Mutating a minibinder against Veillonella formamidopyrimidine-DNA glycosylase

Target sequence: MPELPEVEIIKRYIHEQTVGKTVASVESLLPRMWRNCPPQVAASLVTGQTIEAVKRRGKYLIITFQQTSLQLIIHLKLTGRLIYRSTATVERFDRILFYFTDGTLLAYGDVRTLGALYLFESPKQIDLKAYLQMGVEPLSQSFTSGKLYELTRRSTMPIKPFLLSQQYVAGIGNIYADEALFLAHVLPTRPADSLIESETKALHRALRKVLRDSLARGGTSFRDYKNGAGGKGQNQEHLLVYGRGGKPCMHCKRPLQDMTLRGRHTVFCSHCQK

Starting binder sequence: MITKEQVKEYFDKYPFNYEGIDISDDELLIEAVMAYLNKVGNDSPELREIIKENGDEEILLIFEEAFKEIIKEKNQ

Folding the sequences together gives this model.
């Protein structure tokens, strides 16, 4: 379940390993992962290109190429991974392989194949509505507590679905929404527009804290997240509520509660969160 | 390699709440399976060992299949 911290860690490592490398060939082991073009077109456009940068926007990875406006946009979803390998080894769940001229490779793997690769010949041609309409980056200077308060005025949906929607705040998923709401003492079911300024201040601080702490710890690895080298994060050892339904709350010791909120498994403390 | 029948035996010891799980939506189903595995993995040394022996990818696939079958059986 890659969320903002996991995608950022992947972005940093893959950027470090692949900038300046030239794509020798593309192998599409599962061609339908190219969501907006035939695999032969994708191979034709990408082969011979030299990687300029790897960037992140919310949960999206963006690969840019030197001396062209070509954009490779990747969403990992739940089980997607992007792995750099110093040898051209193919693994079981590999779906798209980018072979470099130096004999290394970049592998897109995906157990459940819910992810996506998109190719656009220029930024102007990007037509992904979720990508184009994505909200503020929560770790940017422009994401203030005042900004969060302003955004919450726009919706009556419960605050957890509000955080998950991507259109207000980018990159938040189940893990970091549950963790932040616990730290902020806000129930996940609170209508977004019912939060008062002190509550949005607490939630803003909690969101930035859970994301920064996870980045410092290498992300959260329960099942499917692997960093760009194929290793695991360590944030799972520090979780307060996620995956801890029925266990004692770290603050009040009462059992943590589970619920399904708009189709998402949600863990919270009914005593500490209001 | 663990079987689907062996997986179902763990549900007797570590029941899951299948109310509100939409098995027709792959993302919601897989998130529910991951939530179960994350919760029970902390409580069950035997499940941790099974995961170690079979691998995270295989465990996700087999548990997803078992979830679907049990939810269909119990909601009919």

The target is a DNA repair enzyme that removes oxidized bases, and the binder is a helical protein of 76 residues. All structures and effects described here are predictions from a structural model, plausible but never checked by measurement.

The site was made largely of target loops, with hydrophobic side chains set among basic ones. In the starting complex, helix 2 of the binder laid I30 and M34 against target L78, and N38 against target F222. Helix 4 placed E57 and L61 against target F93 and V111. The binder's acidic residues formed salt bridges with target K77, R81, R92, R112, K226, K247 and R264.

Each design carried one new mutation in the binder and was compared with its parent, the best design up to that point.

1. Basically, M34N pushed predicted binding far downward. In the parent, M34 sat in the middle of helix 2 and rested against target M1, L78 and D224. With asparagine there, the model could not place the binder reliably, so there were no new contacts to interpret. A short polar amide is presumably a poor substitute for a long, flexible side chain that fits between hydrophobic neighbours. M34 was retained.

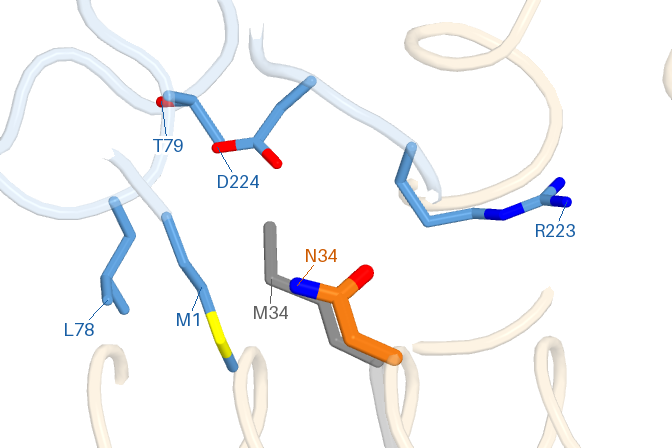
M34N laid onto the parent's pose near target M1, L78 and D224, with the old side chain in gray, the new one in orange and target residues in blue. Each close-up shows one of several predicted models, with close polar atoms joined by dashes; a bond that most other predictions lack is treated as absent in the text.

2. Under I30S, the computed affinity of the binder moved downward. I30, one turn before M34, had lain against target L78, R112 and L114. Serine kept only a hydrogen bond to R112, while binder L60 came into contact with that same arginine. These gains apparently did not repay the loss of a branched hydrocarbon covering the target's leucines, and the parent stood.

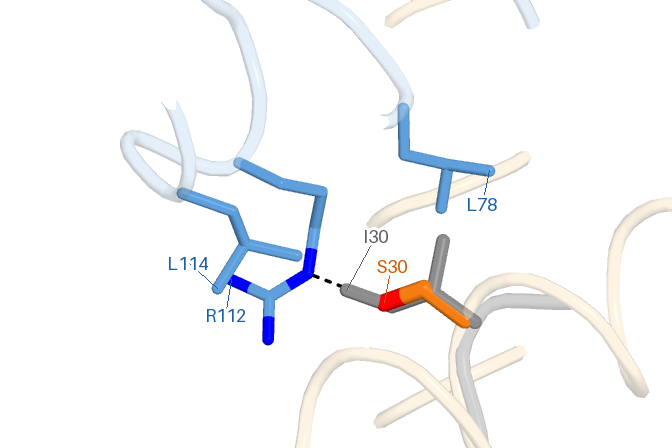
I30S beside target L78, R112 and L114.

3. For the N38M variant, predicted binding to the target improved. The asparagine, in helix 2, had touched only target F222. Methionine kept that contact and reached on to Y242 and G243. Its thioether sits well against aromatic rings, which probably explains why the design came out ahead even though binder K39 lost its salt bridge to target D258. This became the parent.

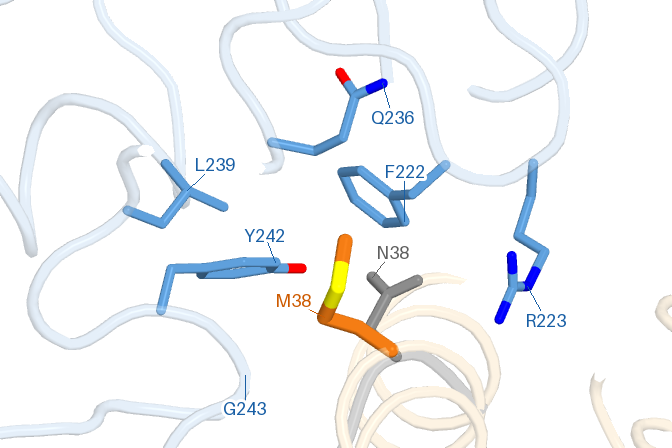
N38M among target F222, Y242 and G243.

4. G41L pushed modelled binding upward. Glycine at this point in helix 2 had only grazed target R223, whereas leucine settled against F222, and binder D56 also gained contact with that ring. The likely benefit was more complete burial of the phenylalanine, perhaps helped by leucine's greater preference for a helix. L41 was carried forward alongside M38.

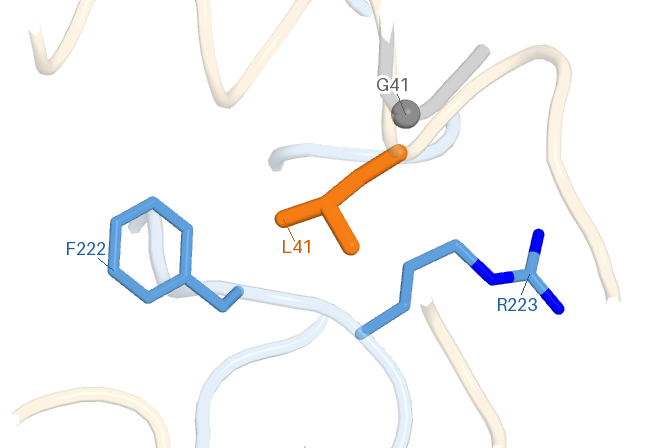
G41L next to target F222 and R223.

5. Under F16D, the predicted affinity fell. F16, in a binder loop, had leaned on target H265. Aspartate gave up that contact and put a negative charge close to target D258. The neighbouring binder residue, N17, also lost its hold on D258, including a backbone hydrogen bond. Loss of the ring's packing, compounded by repulsion, seems to have outweighed a new salt bridge from binder D56 to target K226. F16 stayed.

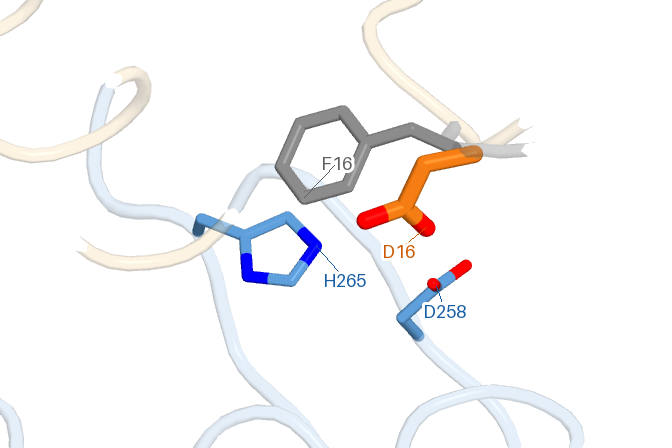
F16D near target D258 and H265.

6. For the K39N variant, binding probably persisted unchanged. The lysine, in helix 2, had lain against target G243 and hydrogen-bonded to the backbone of G245. Asparagine preserved both interactions and added hydrogen bonds to the G243 backbone and to K247, while binder E31 picked up a contact with target L78. Hydrogen bonds at a protein surface often just replace bonds to water, which may be why the richer network brought no advantage. The parent kept its lysine.

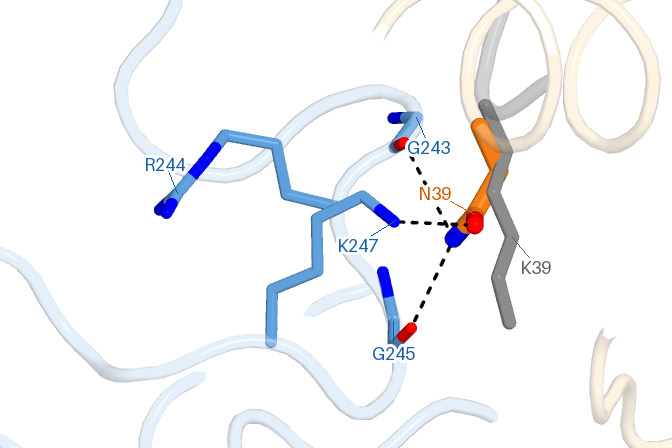
K39N alongside target G243, G245 and K247.

7. G55Q left predicted binding essentially where it was. G55, in the loop before helix 4, had only brushed target Y225, and the glutamine found no lasting partner. Elsewhere, binder E31 met target L78 and binder N42 hydrogen-bonded to the backbone of target G243, while binder D56 came away from target F222. The new side chain appeared to add nothing to the interface, and it was not kept.

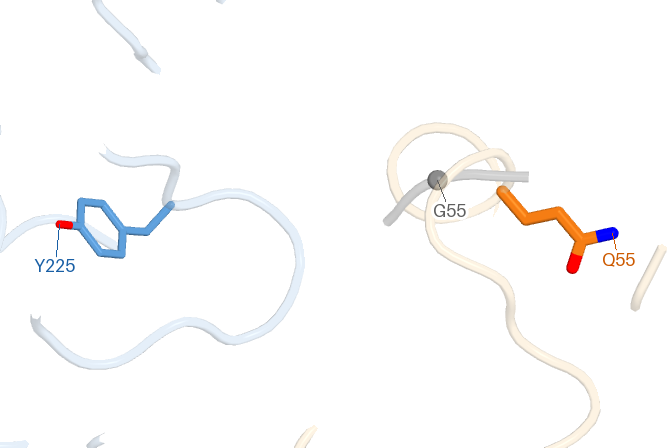
G55Q near target Y225.

8. Under E57D, the modelled affinity did not move appreciably. E57, in helix 4, had formed a salt bridge with target R81 and rested against F93 and V111. The shorter aspartate did all of this and also paired with R223, although binder D56 again lost contact with target F222. Either acid evidently suited this spot among the arginines. With no clear gain, the glutamate remained.

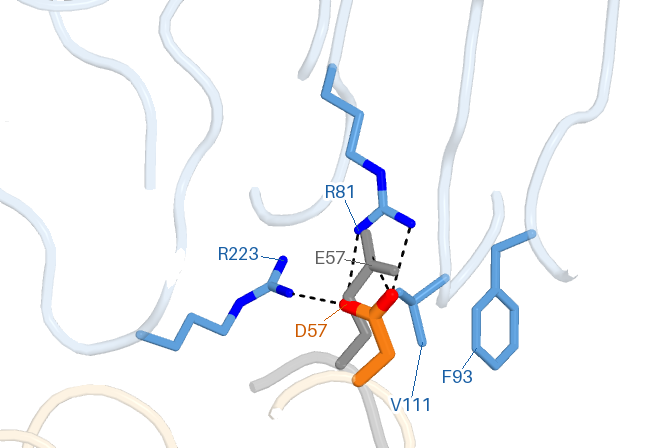
E57D among target R81, F93, V111 and R223.

9. For the N42M variant, computed binding improved. N42, late in helix 2, had scarcely reached target G243 and R244. Methionine lay against L239 and G243, taking over the G243 contact from binder M38, and binder E31 gained contact with target L78. The longer, nonpolar side chain probably helped by extending the hydrophobic face of the helix to a leucine that asparagine had left uncovered. The design with M38, L41 and M42 became the parent.

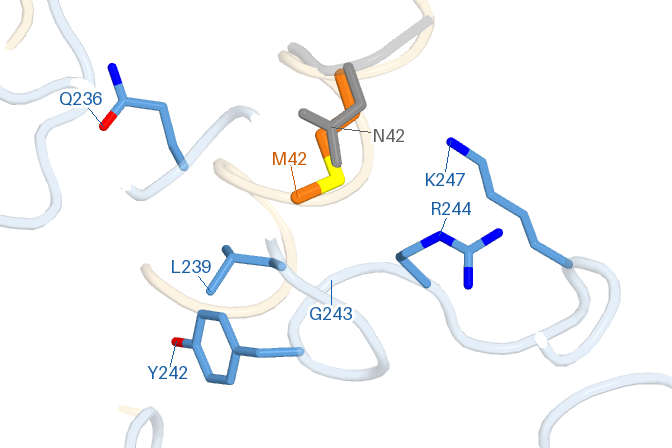
N42M beside target L239, G243 and R244.

10. Basically, G55A sent predicted binding sharply downward. In this parent the loop glycine made only a glancing contact with target R223, yet the alanine variant could not be positioned on the target with any confidence. The contacts did not explain this. One might suspect that the loop needed glycine's backbone freedom, but the larger glutamine had been tolerated here, albeit in an earlier parent. G55 was retained.

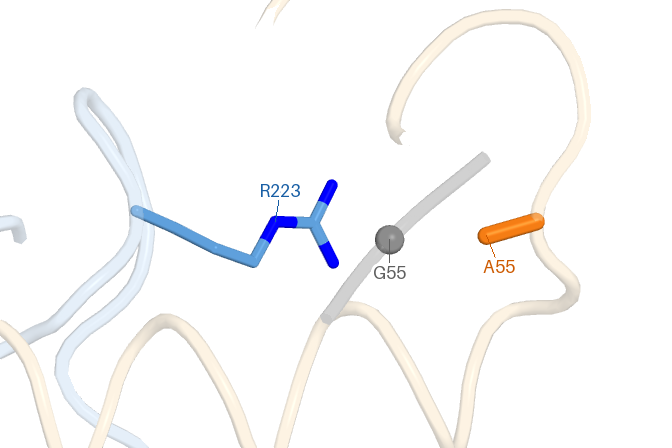
G55A laid onto the parent's pose near target R223.

11. Under K39P, the expected affinity dropped. Proline still touched target G243 but lost the lysine's hydrogen bond to the G245 backbone. Binder L37 also came off target F222, and the salt bridge from binder D43 to target K247 disappeared, although binder M42 gained contact with target E237. Proline cannot donate a hydrogen bond and tends to distort a helix, so it plausibly disturbed this stretch in a way that neither lysine nor asparagine did. The mutation was discarded.

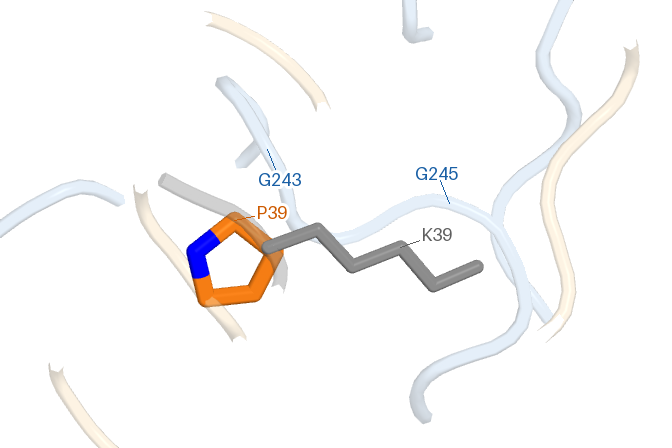
K39P next to target G243 and G245.

12. For the I30S variant, made this time in the parent carrying M38, L41 and M42, predicted binding deteriorated greatly. Serine again traded the isoleucine's packing against target L78 and R112 for a hydrogen bond to R112. Farther along helix 2, binder A35 lost contact with target Y242, and binder M38 with target Q236. This suggests that I30 helped seat the whole helix, and that the added contacts at its far end could not stand in for it. I30 stayed.

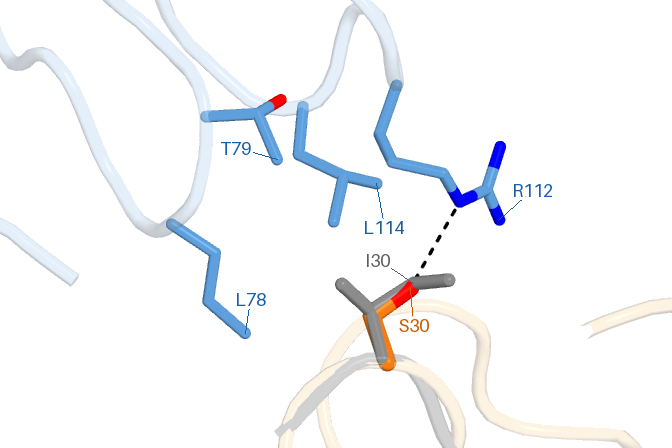
I30S in the later parent, with target L78, R112 and L114.

13. F16H pushed computed binding downward. Histidine only skimmed target H265 and D258, where phenylalanine had sat against H265, and binder N17 once more lost its packing and backbone hydrogen bond to D258. Since histidine brought no negative charge, repulsion could not be the whole story at this position. Both substitutions fit the idea that a large, nonpolar ring held the loop against the target's strands. F16 was kept.

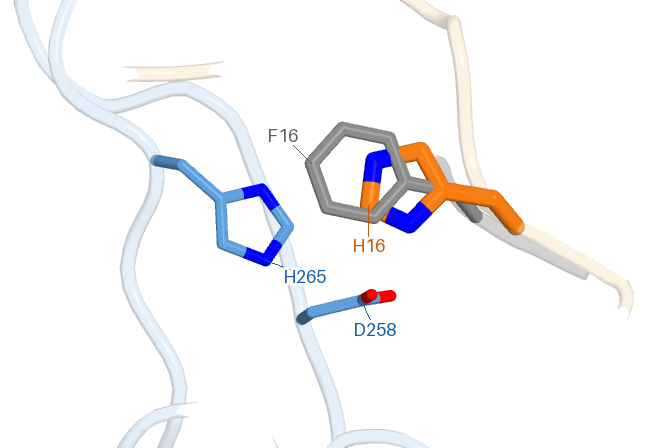
F16H near target D258 and H265.

14. Under L61A, the modelled affinity moved far downward. L61 had extended from helix 4 onto target F93 and V111, and alanine was too short to hold any contact with the target. Binder M38 regained target G243, but binder D56 ended up near the like charge of target D224. The main cause was most likely the loss of helix 4's hydrophobic anchor. The leucine was retained.

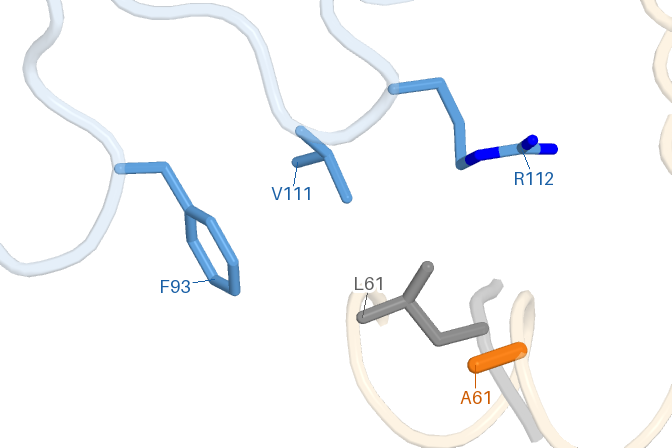
L61A facing target F93 and V111.

15. For the I51V variant, binding was predicted to stay about the same. I51, in helix 3, had been only in marginal contact with target R223, and valine had no persistent contact at all. Trimming one carbon from a residue so peripheral to the interface apparently cost little. The parent was unchanged.

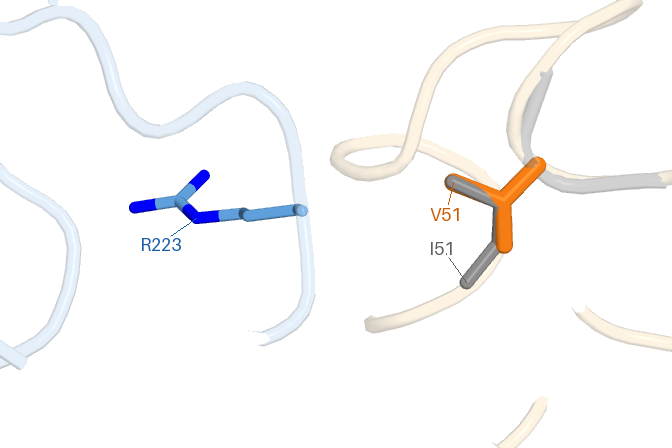
I51V near target R223.

16. Basically, A35H took predicted binding neither up nor down. A35, in helix 2, had sat against target Y242 and H265. Histidine kept those neighbours and added both packing and a hydrogen bond to the backbone of G243, while binder N17 lost its backbone hydrogen bond to target D258. There was evidently room for a ring, but the gain and the loss may have cancelled. The alanine remained.

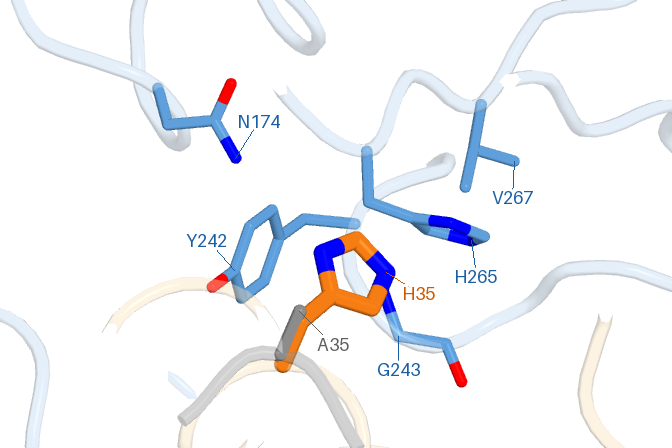
A35H among target Y242, G243 and H265.

The best design overall was design 9, which combined N38M, G41L and N42M. It was predicted to bind far better than the starting binder, and its interface was modelled with confidence.

Final binder sequence: MITKEQVKEYFDKYPFNYEGIDISDDELLIEAVMAYLMKVLMDSPELREIIKENGDEEILLIFEEAFKEIIKEKNQ

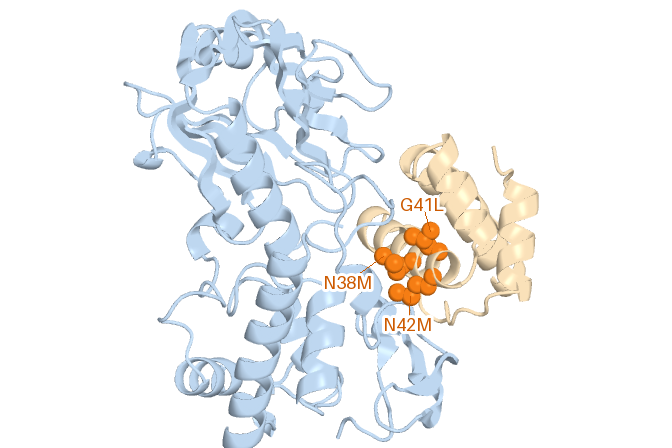
The final complex, with the target in pale blue, the binder in pale orange and the side chains changed by N38M, G41L and N42M as orange spheres.

Taken together, the predictions favored a long hydrophobic face on binder helix 2. It needed a branched nonpolar side chain at position 30 against target L78 and R112, and a long one such as methionine at 34 against target M1, L78 and F222. The predicted gains all came from extending that face, with methionine at 38 on target F222 and Y242, leucine at 41 on F222, and methionine at 42 on L239 and G243. On the flanks, the model favored binder L61 against target F93 and V111, and binder F16 against target H265.

Around these anchors, the binder's acidic residues matched the target's lysines and arginines, although only position 57 was varied, and it accepted either acid. Position 39 accepted lysine or asparagine, both able to hydrogen-bond to the target backbone, and added hydrogen bonds at 35 or 39 brought no predicted gain. The predictions argued against making the hydrophobic anchors smaller or more polar, placing an acid beside target D258, or putting proline at 39. Glycine was the safest choice at 55, where glutamine was tolerated but alanine carried a large, unexplained penalty.